A binder for this site on a DUF255 domain-containing protein from Flavobacterium had to cover greasy side chains without stranding the charges among them. On the target, Y52, M55 and F136 lay near K51 and R135, while F131, V144 and V145 were flanked by E141 and K148. Burying a nonpolar surface usually pays, but a charge stripped of water needs a partner.

Target sequence: MKPFILILVFFFWAIPPGRAQLKTYTFEEAEKLAKDNPKPYFVFIHTSWCKYCQMMQKTTLQNTEIITLLNDHFYFIAFDAESKTTIVFHDKAFPFQASGYHELAYVLGQMERQLSFPVSCILNRNYEIVFQINRFLTTPELKVVLNKALQNH

Starting binder, a 71-residue minibinder: GLSNKEKLKLYFEKFGNPISDKRLDMQSEEELQEMLDFLKENPEPMPPQPPLLTKDGKPADSIEDVFFIAN

Computed backbone of the complex, before any changes:
């Protein structure tokens, strides 16, 4: 009598349940994909030292409903304002500037002559800014923003 | 003890970044706990953030009152 080998069942039970992960794109990746699958862009502009940015990344941007909304309906771009790379977006090249932040961070994130982080910036598929805010957003606040952005146009 | 909402309110007030009861009341207990856990692990003061503003440029108590840029 051969014992049933239940090793495959145990391997299945040993795999932890997956958590939804926020899909993140570069500007170039998102724009390339948008040619065949147009969606708005959600640009989260941050720095490595920004504590409010870190809080939003570890709280609001970990919420399952937020991740689902962003993954399904937006190209989410996590943009480090101190990036040292030239970025091509909407047929323009945005080079790194030696002083301050990346030029594209000023273009998408400057409000009232100030660049304060985090910035949440939503562009429609025609590259028009339809929402922009330069502060931490709680989970319920970001749900309102994303749902409102999807209703408009 | 203080509730999680009261603890968060005190944290934000201490660092010059007051958060309204309305904003805190919209959050679930899980969401409040996540923010508290982050702040406990990251105790350094945070600088003030710009307030939420209405289209008239006045402080807003909720995101619904914040101006969307229309095209």
């Amino acid at each position: 009598m051969k014992p049933f080998i239940l090793i495959l069942v145990f391997f299945f039970w040993a795999i932890p349940p997956g958590r939804a992960q926020l899909k993140t794109y570069t500007f170039e990746e998102a724009e390339k994909l948008a040619k065949d699958n147009p969606k708005p862009y959600f640009v989260f502009i941050h720095t490595s030292w920004c504590k409010y940015c870190q809080m939003m990344q570890k709280t609001t941007l970990q919420n399952t409903e937020i991740i689902t909304l962003l993954n399904d309906h937006f190209y989410f771009i996590a943009f480090d304002a101190e990036s040292k790379t030239t970025i091509v977006f909407h047929d323009k090249a945005f080079p790194f500037q030696a002083s301050g932040y990346h030029e594209l961070a000023y273009v998408l994130g400057q409000m009232e002559r100030q660049l304060s982080f985090p910035v949440s910036c939503i562009l429609n598929r025609n590259y028009e800014i339809v929402f922009q805010i330069n502060r931490f957003l709680t989970t319920p606040e970001l749900k309102v923003v994303l749902n409102k952005a999807l209703q408009n146009h | 003890g203080l509730s999680n909402k009261e603890k968060l309110k005190l944290y934000f007030e201490k660092f010059g970044n007051p958060i309204s009861d309305k904003r805190l009341d919209m959050q679930s207990e899980e969401e409040l706990q996540e923010m508290l856990d982050f702040l406990k692990e990251n105790p350094e003061p945070m600088p003030p953030q710009p307030p939420l503003l209405t289209k008239d440029g006045k402080p807003a108590d909720s995101i619904e009152d914040v101006f969307f840029i229309a095209n």

All structures were computed, and each effect on binding was inferred from how a prediction rated the interface, without any measurement. Each design was compared with its parent, the best design up to that point.

## Design 1

N17F+N42G+P47L+L52M lowered predicted affinity sharply. In the parent, binder N17 hydrogen-bonded to target Y52, N42 to the backbone of target K51, and L52 lay against target I133 and R135. Phenylalanine cannot replace the amide's hydrogen bond, but no reliable complex emerged to show which mutation mattered.

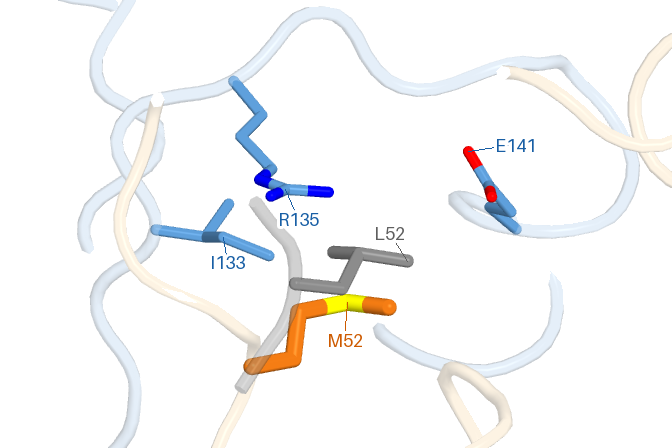
L52M near target I133, R135 and E141, with the old side chain gray, the new one orange and target residues blue. Throughout, dashed lines are the polar contacts of just the one model drawn; some don't hold up in repeat predictions, and the text doesn't count them.

## Design 2

Q49N+P51L had a negative predicted effect. The shorter amide at binder position 49 kept its hydrogen bond to the target F136 backbone but stopped packing against that residue. L51 gained a backbone hydrogen bond with target R135, while its neighbours lost contact with target I133 and N134. Snug packing along this loop may have mattered more than an added bond.

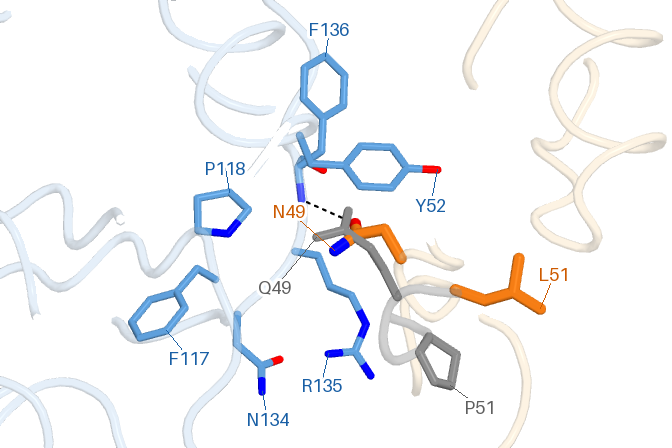
Q49N+P51L near target Y52, R135 and F136.

## Design 3

With E34Y+M46T+P47N+Q49F, predicted affinity fell steeply. Binder E34 had touched target T59, and M46 and Q49 had both packed against target Y52. Removing the Q49 amide forfeited its bond to the target backbone, a possible cause, though the binder's placement was too uncertain to tell.

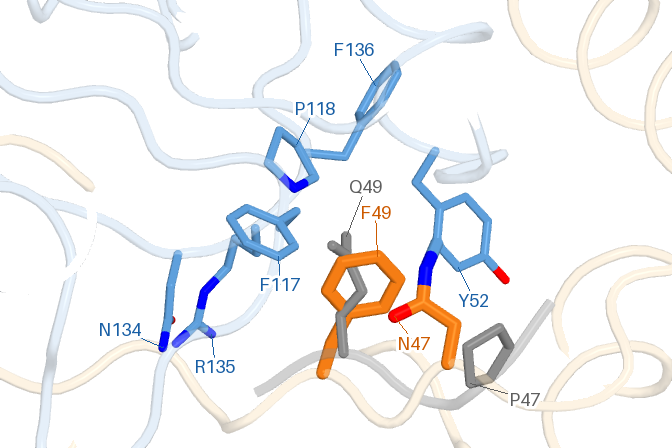
Q49F and P47N near target Y52, R135 and F136.

## Design 4

N42D+I63H was expected to reduce affinity. Binder D42 formed a salt bridge with target K51, but H63 touched only target E141, whereas isoleucine had also covered V144 and V145. Binder I69 lost its backbone pairing with target V130 too. A polar ring probably suited the valine patch poorly.

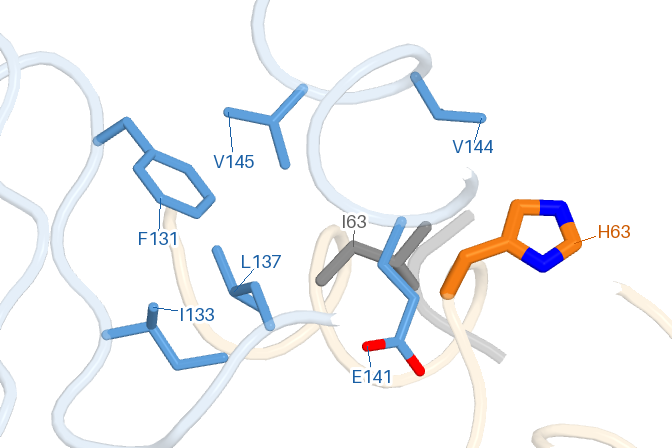
I63H near target E141, V144 and V145.

## Design 5

Predicted affinity fell with N42Q+P50V+E64I+N71D. Binder P50 had packed on target N134 and made a backbone hydrogen bond with R135; valine touched target S116 instead. Q42 only grazed target K51, I64 left target V144, and D71 found no lasting partner. Proline's rigidity may have helped hold the loop in place.

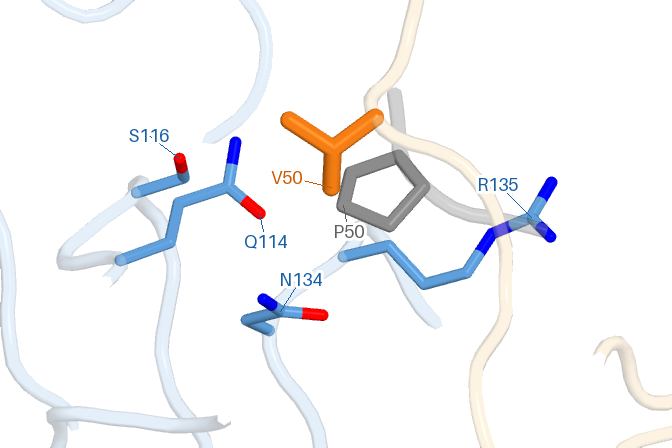
P50V near target S116, N134 and R135.

## Design 6

The predicted effect of M26F+N42F+P43I+M46L was strongly negative. Binder M26 had rested on target P140, and the other positions lay by target K51. Bulkier or branched groups may have fitted badly, but without a dependable model of the complex this remained a guess.

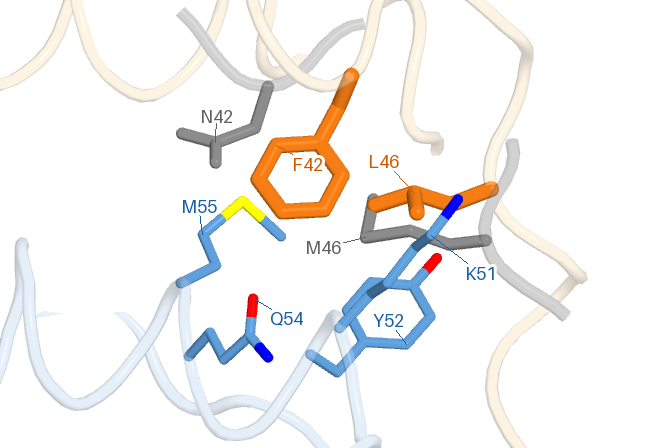
M46L and N42F near target K51, Y52 and M55.

## Design 7

M46Y+I63F+F68T+I69Y left predicted affinity about unchanged. Binder Y46 kept methionine's partners, target K51 and Y52, while F63 moved from the target valines toward I133 and L137. T68 gave up aromatic packing but took over the backbone pairing with target V130, and Y69 hydrogen-bonded to target N152. Gains and losses apparently balanced.

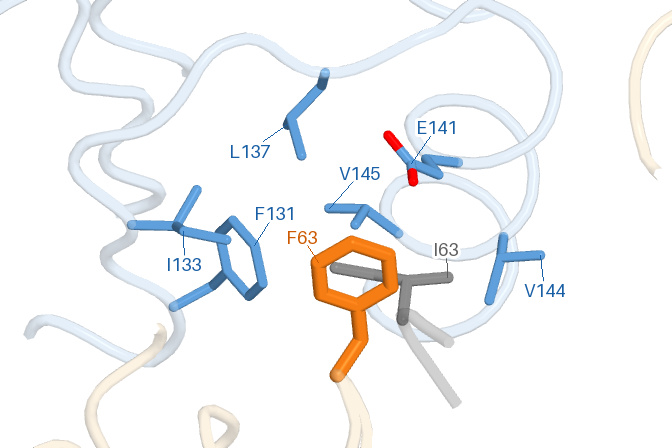
I63F near target I133, L137, E141, V144 and V145.

## Design 8

For I63V+E64D, the predicted effect was roughly neutral. Binder V63 still covered target E141, V144 and V145, so a smaller branched hydrocarbon seemed sufficient. D64 traded packing on target V144 for a salt bridge and backbone hydrogen bond with target K148, while binder F68 withdrew from target K148 and A149.

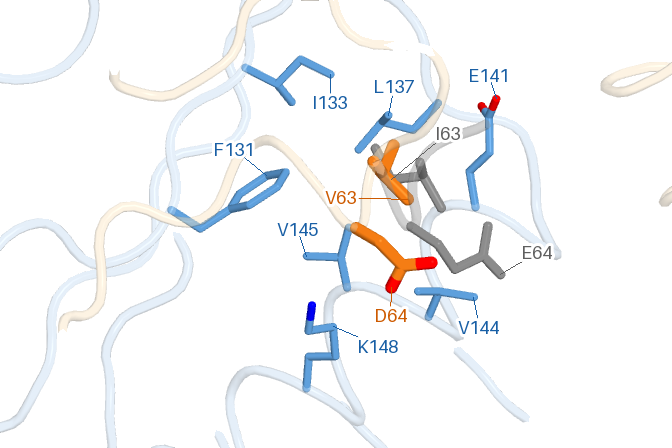
I63V+E64D near target V144, V145 and K148.

## Design 9

N42L+L52A lowered predicted affinity. Binder L42 packed against target K51 but lacked asparagine's hydrogen bond. A52 still touched target I133 and no longer reached R135. Arginine's stem offers a nonpolar surface, which a lone methyl group was probably too short to cover.

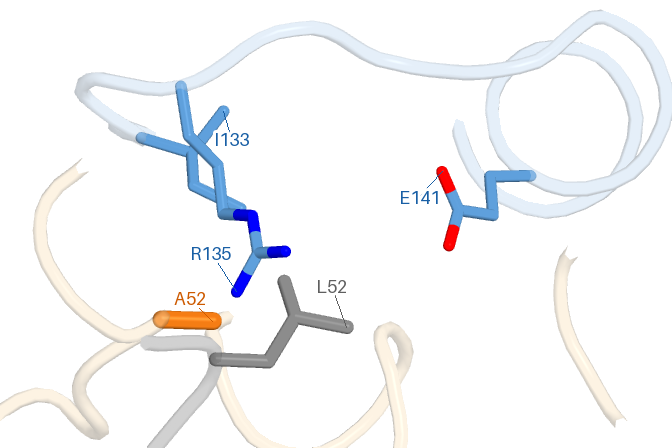
L52A near target I133 and R135.

## Design 10

Q27K+E31Q+N42R+L53F was expected to reduce affinity greatly. Binder Q27 and E31 had lain along target T138 to P140, and L53 had only brushed the target. The mutations made the binder more positive and put arginine at the position beside target K51. Repulsion was plausible, but no trustworthy arrangement was found.

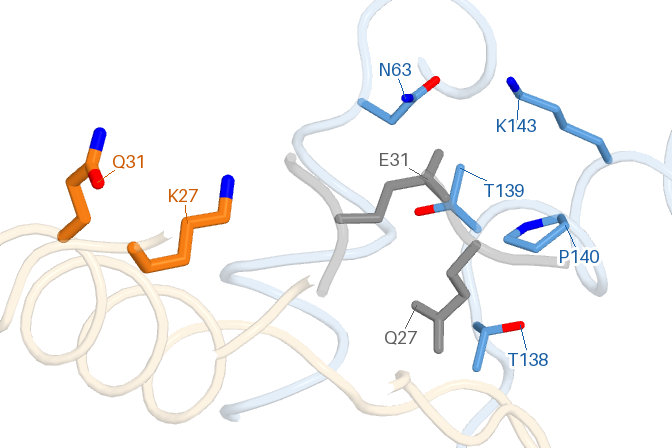
E31Q and Q27K near target T138, T139 and P140, with the variant laid onto the parent's pose.

## Design 11

Predicted affinity rose with Q27L+I69Y. Binder L27 kept glutamine's partners, target T138 and P140, offering the proline ring a more nonpolar surface. Y69 lost the backbone pairing with target V130 but still packed there and hydrogen-bonded to target N152. Binder E31 also gained hydrogen bonds to target T139. Neither mutation was tested alone, and both were carried forward in the new parent.

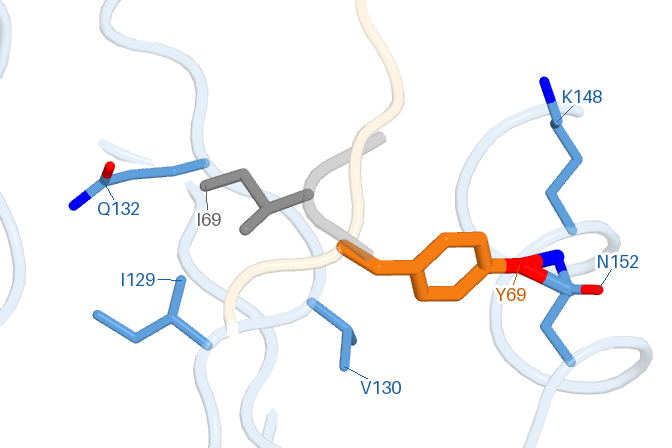
I69Y near target I129, V130 and N152.

## Design 12

Q49N+I63L had a negative predicted effect. Binder N49 retained only target Y52, losing R135 and F136. L63 kept target L137 and E141 but left V144 and V145. Leucine is as greasy as isoleucine but branches farther from the backbone, so shape may have counted at this position.

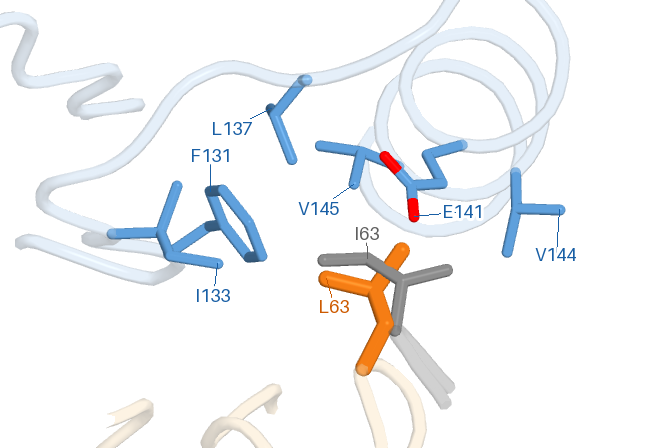
I63L near target L137, E141, V144 and V145.

## Design 13

With L39W+P50Y+L52E+I63M, predicted affinity fell, although binder E52 made a salt bridge with target R135 and Y50 a hydrogen bond with target Q114. Position 50 lost its backbone bond with target R135, W39 scarcely met target M55 where leucine had packed, and M63 gained target F131 but left V145. The new polar contacts apparently did not compensate.

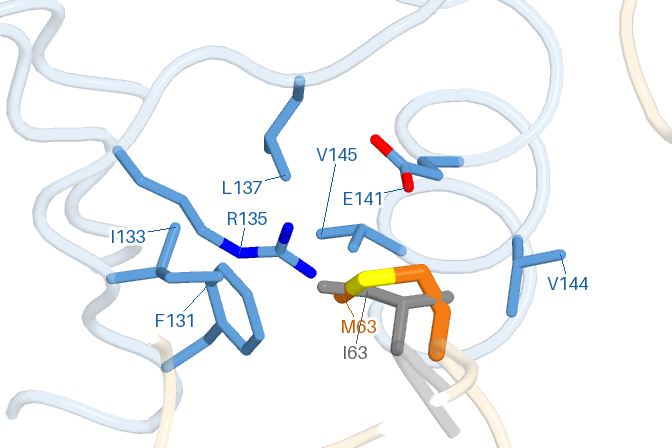
I63M near target F131, L137, V144 and V145.

## Design 14

E44L+Q49S caused a large drop in predicted affinity, and the binder shifted on the target. Binder L44 gave up glutamate's salt bridge with target K51 and settled on target Y52, M55 and F136. S49 lost glutamine's contacts and merely skimmed target N134, while binder R23 lost its salt bridge with target E141. The greasy newcomer may have drawn the loop into space that glutamine vacated.

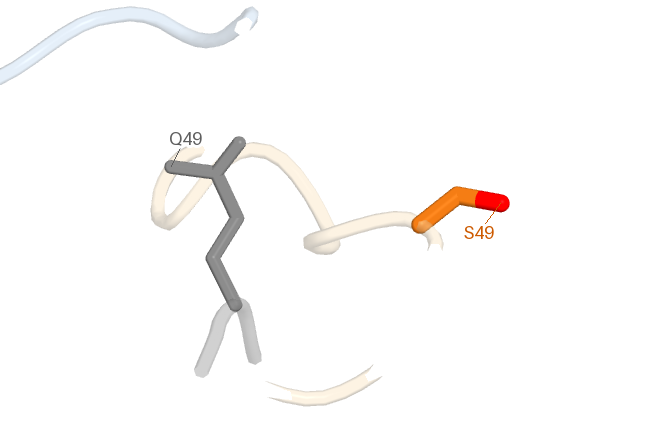
Q49S, with the old binder laid onto the new pose and no target residue close enough to draw.

## Design 15

The predicted effect of M26Y+L52I+I63T+F67M was strongly negative. Binder Y26 and I52 kept their predecessors' partners. T63, however, left target L137, V144 and V145, and M67 touched only target V144, where phenylalanine had spanned F131, K148 and A149. Uncovering this hydrophobic patch was the likeliest cost.

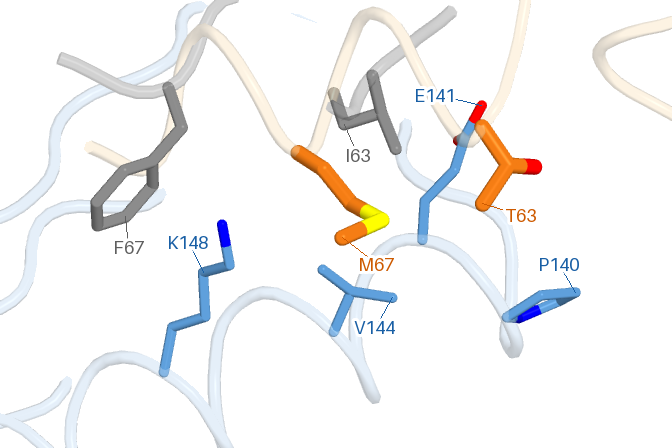
I63T and F67M near target P140, E141, V144 and K148, with the old binder laid onto the new pose.

## Design 16

E31D+E34Q was expected to leave affinity much the same. The shorter binder D31 lost glutamate's hydrogen bonds to target T139, while Q34 packed on target T59 as before. Neither those bonds nor the charge at position 34 appeared essential.

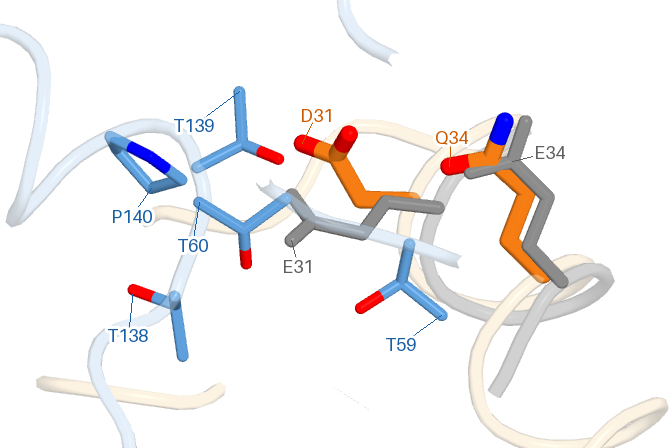
E31D+E34Q near target T59, T139 and P140.

## Design 17

F15I+E31D+L32K+M46Q was expected to enhance affinity. Binder I15 packed on target Y52, whereas phenylalanine had made no stable contact. Q46 kept methionine's packing on target K51 and Y52, and binder N42 gained a hydrogen bond to that lysine. D31 again lost the bonds to target T139, and position 32 stayed off the interface. Better coverage of the tyrosine may have helped, though no mutation was isolated. This design became the parent, with all its mutations.

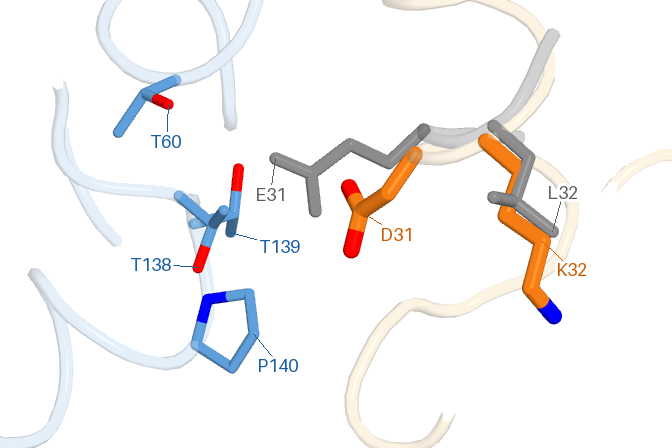
E31D and L32K near target T138, T139 and P140.

## Design 18

Predicted affinity fell sharply with N42Q+Q49F. Binder N42 had hydrogen-bonded to target K51, and Q49 had fitted against target Y52, R135 and F136. As in design 3, which shared Q49F, no convincing complex was modelled. A rigid ring may not have fitted there, though N42Q could also have contributed.

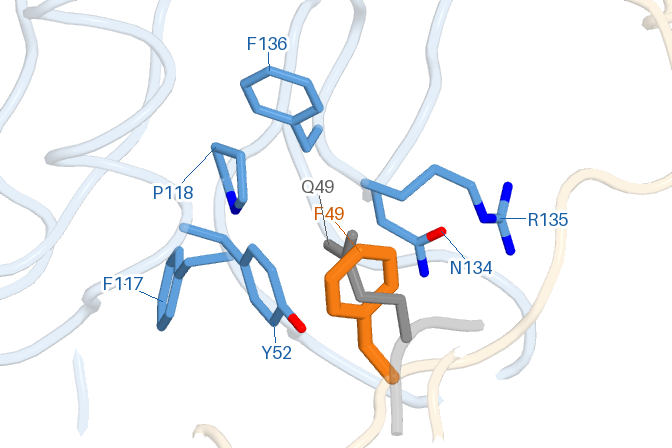
Q49F near target Y52, R135 and F136.

## Design 19

I15R+E34S+I63F+F68W had a negative predicted effect. Binder R15 lost isoleucine's contact with target Y52, and W68 exchanged the backbone pairing with target V130 for packing on V145 and K148. S34 still touched target T59, and F63 still covered the target valines. The losses at positions 15 and 68 therefore seemed the likelier causes.

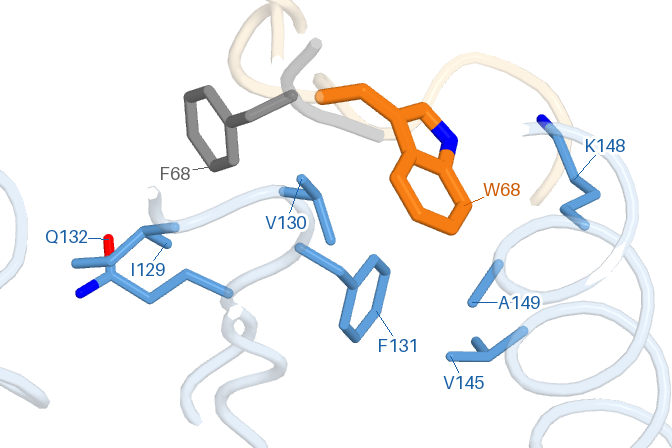
F68W near target V130, F131, V145 and K148.

## What the target wants from a binder

Design 17 was the best overall, with higher predicted affinity than the start and a confidently modelled interface. It carried F15I+Q27L+E31D+L32K+M46Q+I69Y.

Final binder: GLSNKEKLKLYFEKIGNPISDKRLDMLSEEDKQEMLDFLKENPEPQPPQPPLLTKDGKPADSIEDVFFYAN

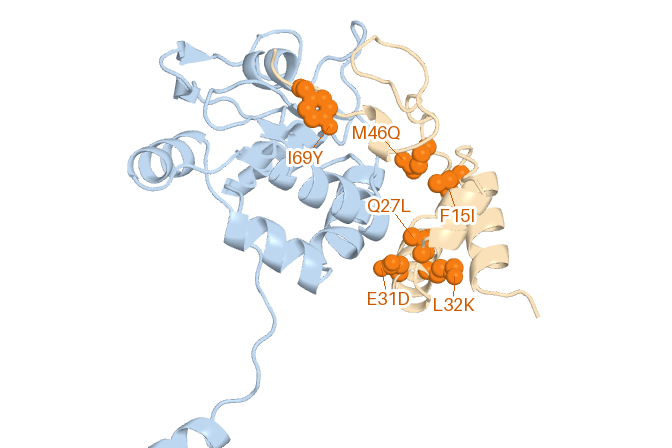
The whole final complex, with the target pale blue, the binder pale orange and the side chains that differ from the start as orange spheres.

Since mutations always came in groups, preferences at single positions remained inferences. Around target Y52 and M55, the predictions favored nonpolar packing from binder I15, F38 and L39, with amides at 17 and 42 to hydrogen-bond to target Y52 and K51. In the central loop they favored Q49, P50 and L52 along target I133 to F136. Every design that replaced Q49, with a smaller or an aromatic side chain, had lower predicted affinity.

Farther along, the predictions favored binder L27 on target P140, isoleucine or valine at 63 over target V144 and V145, phenylalanine at 67 and 68 against target F131, and Y69 reaching target N152. They argued against polar groups at 63, against truncating L52, and against giving up close packing for a salt bridge.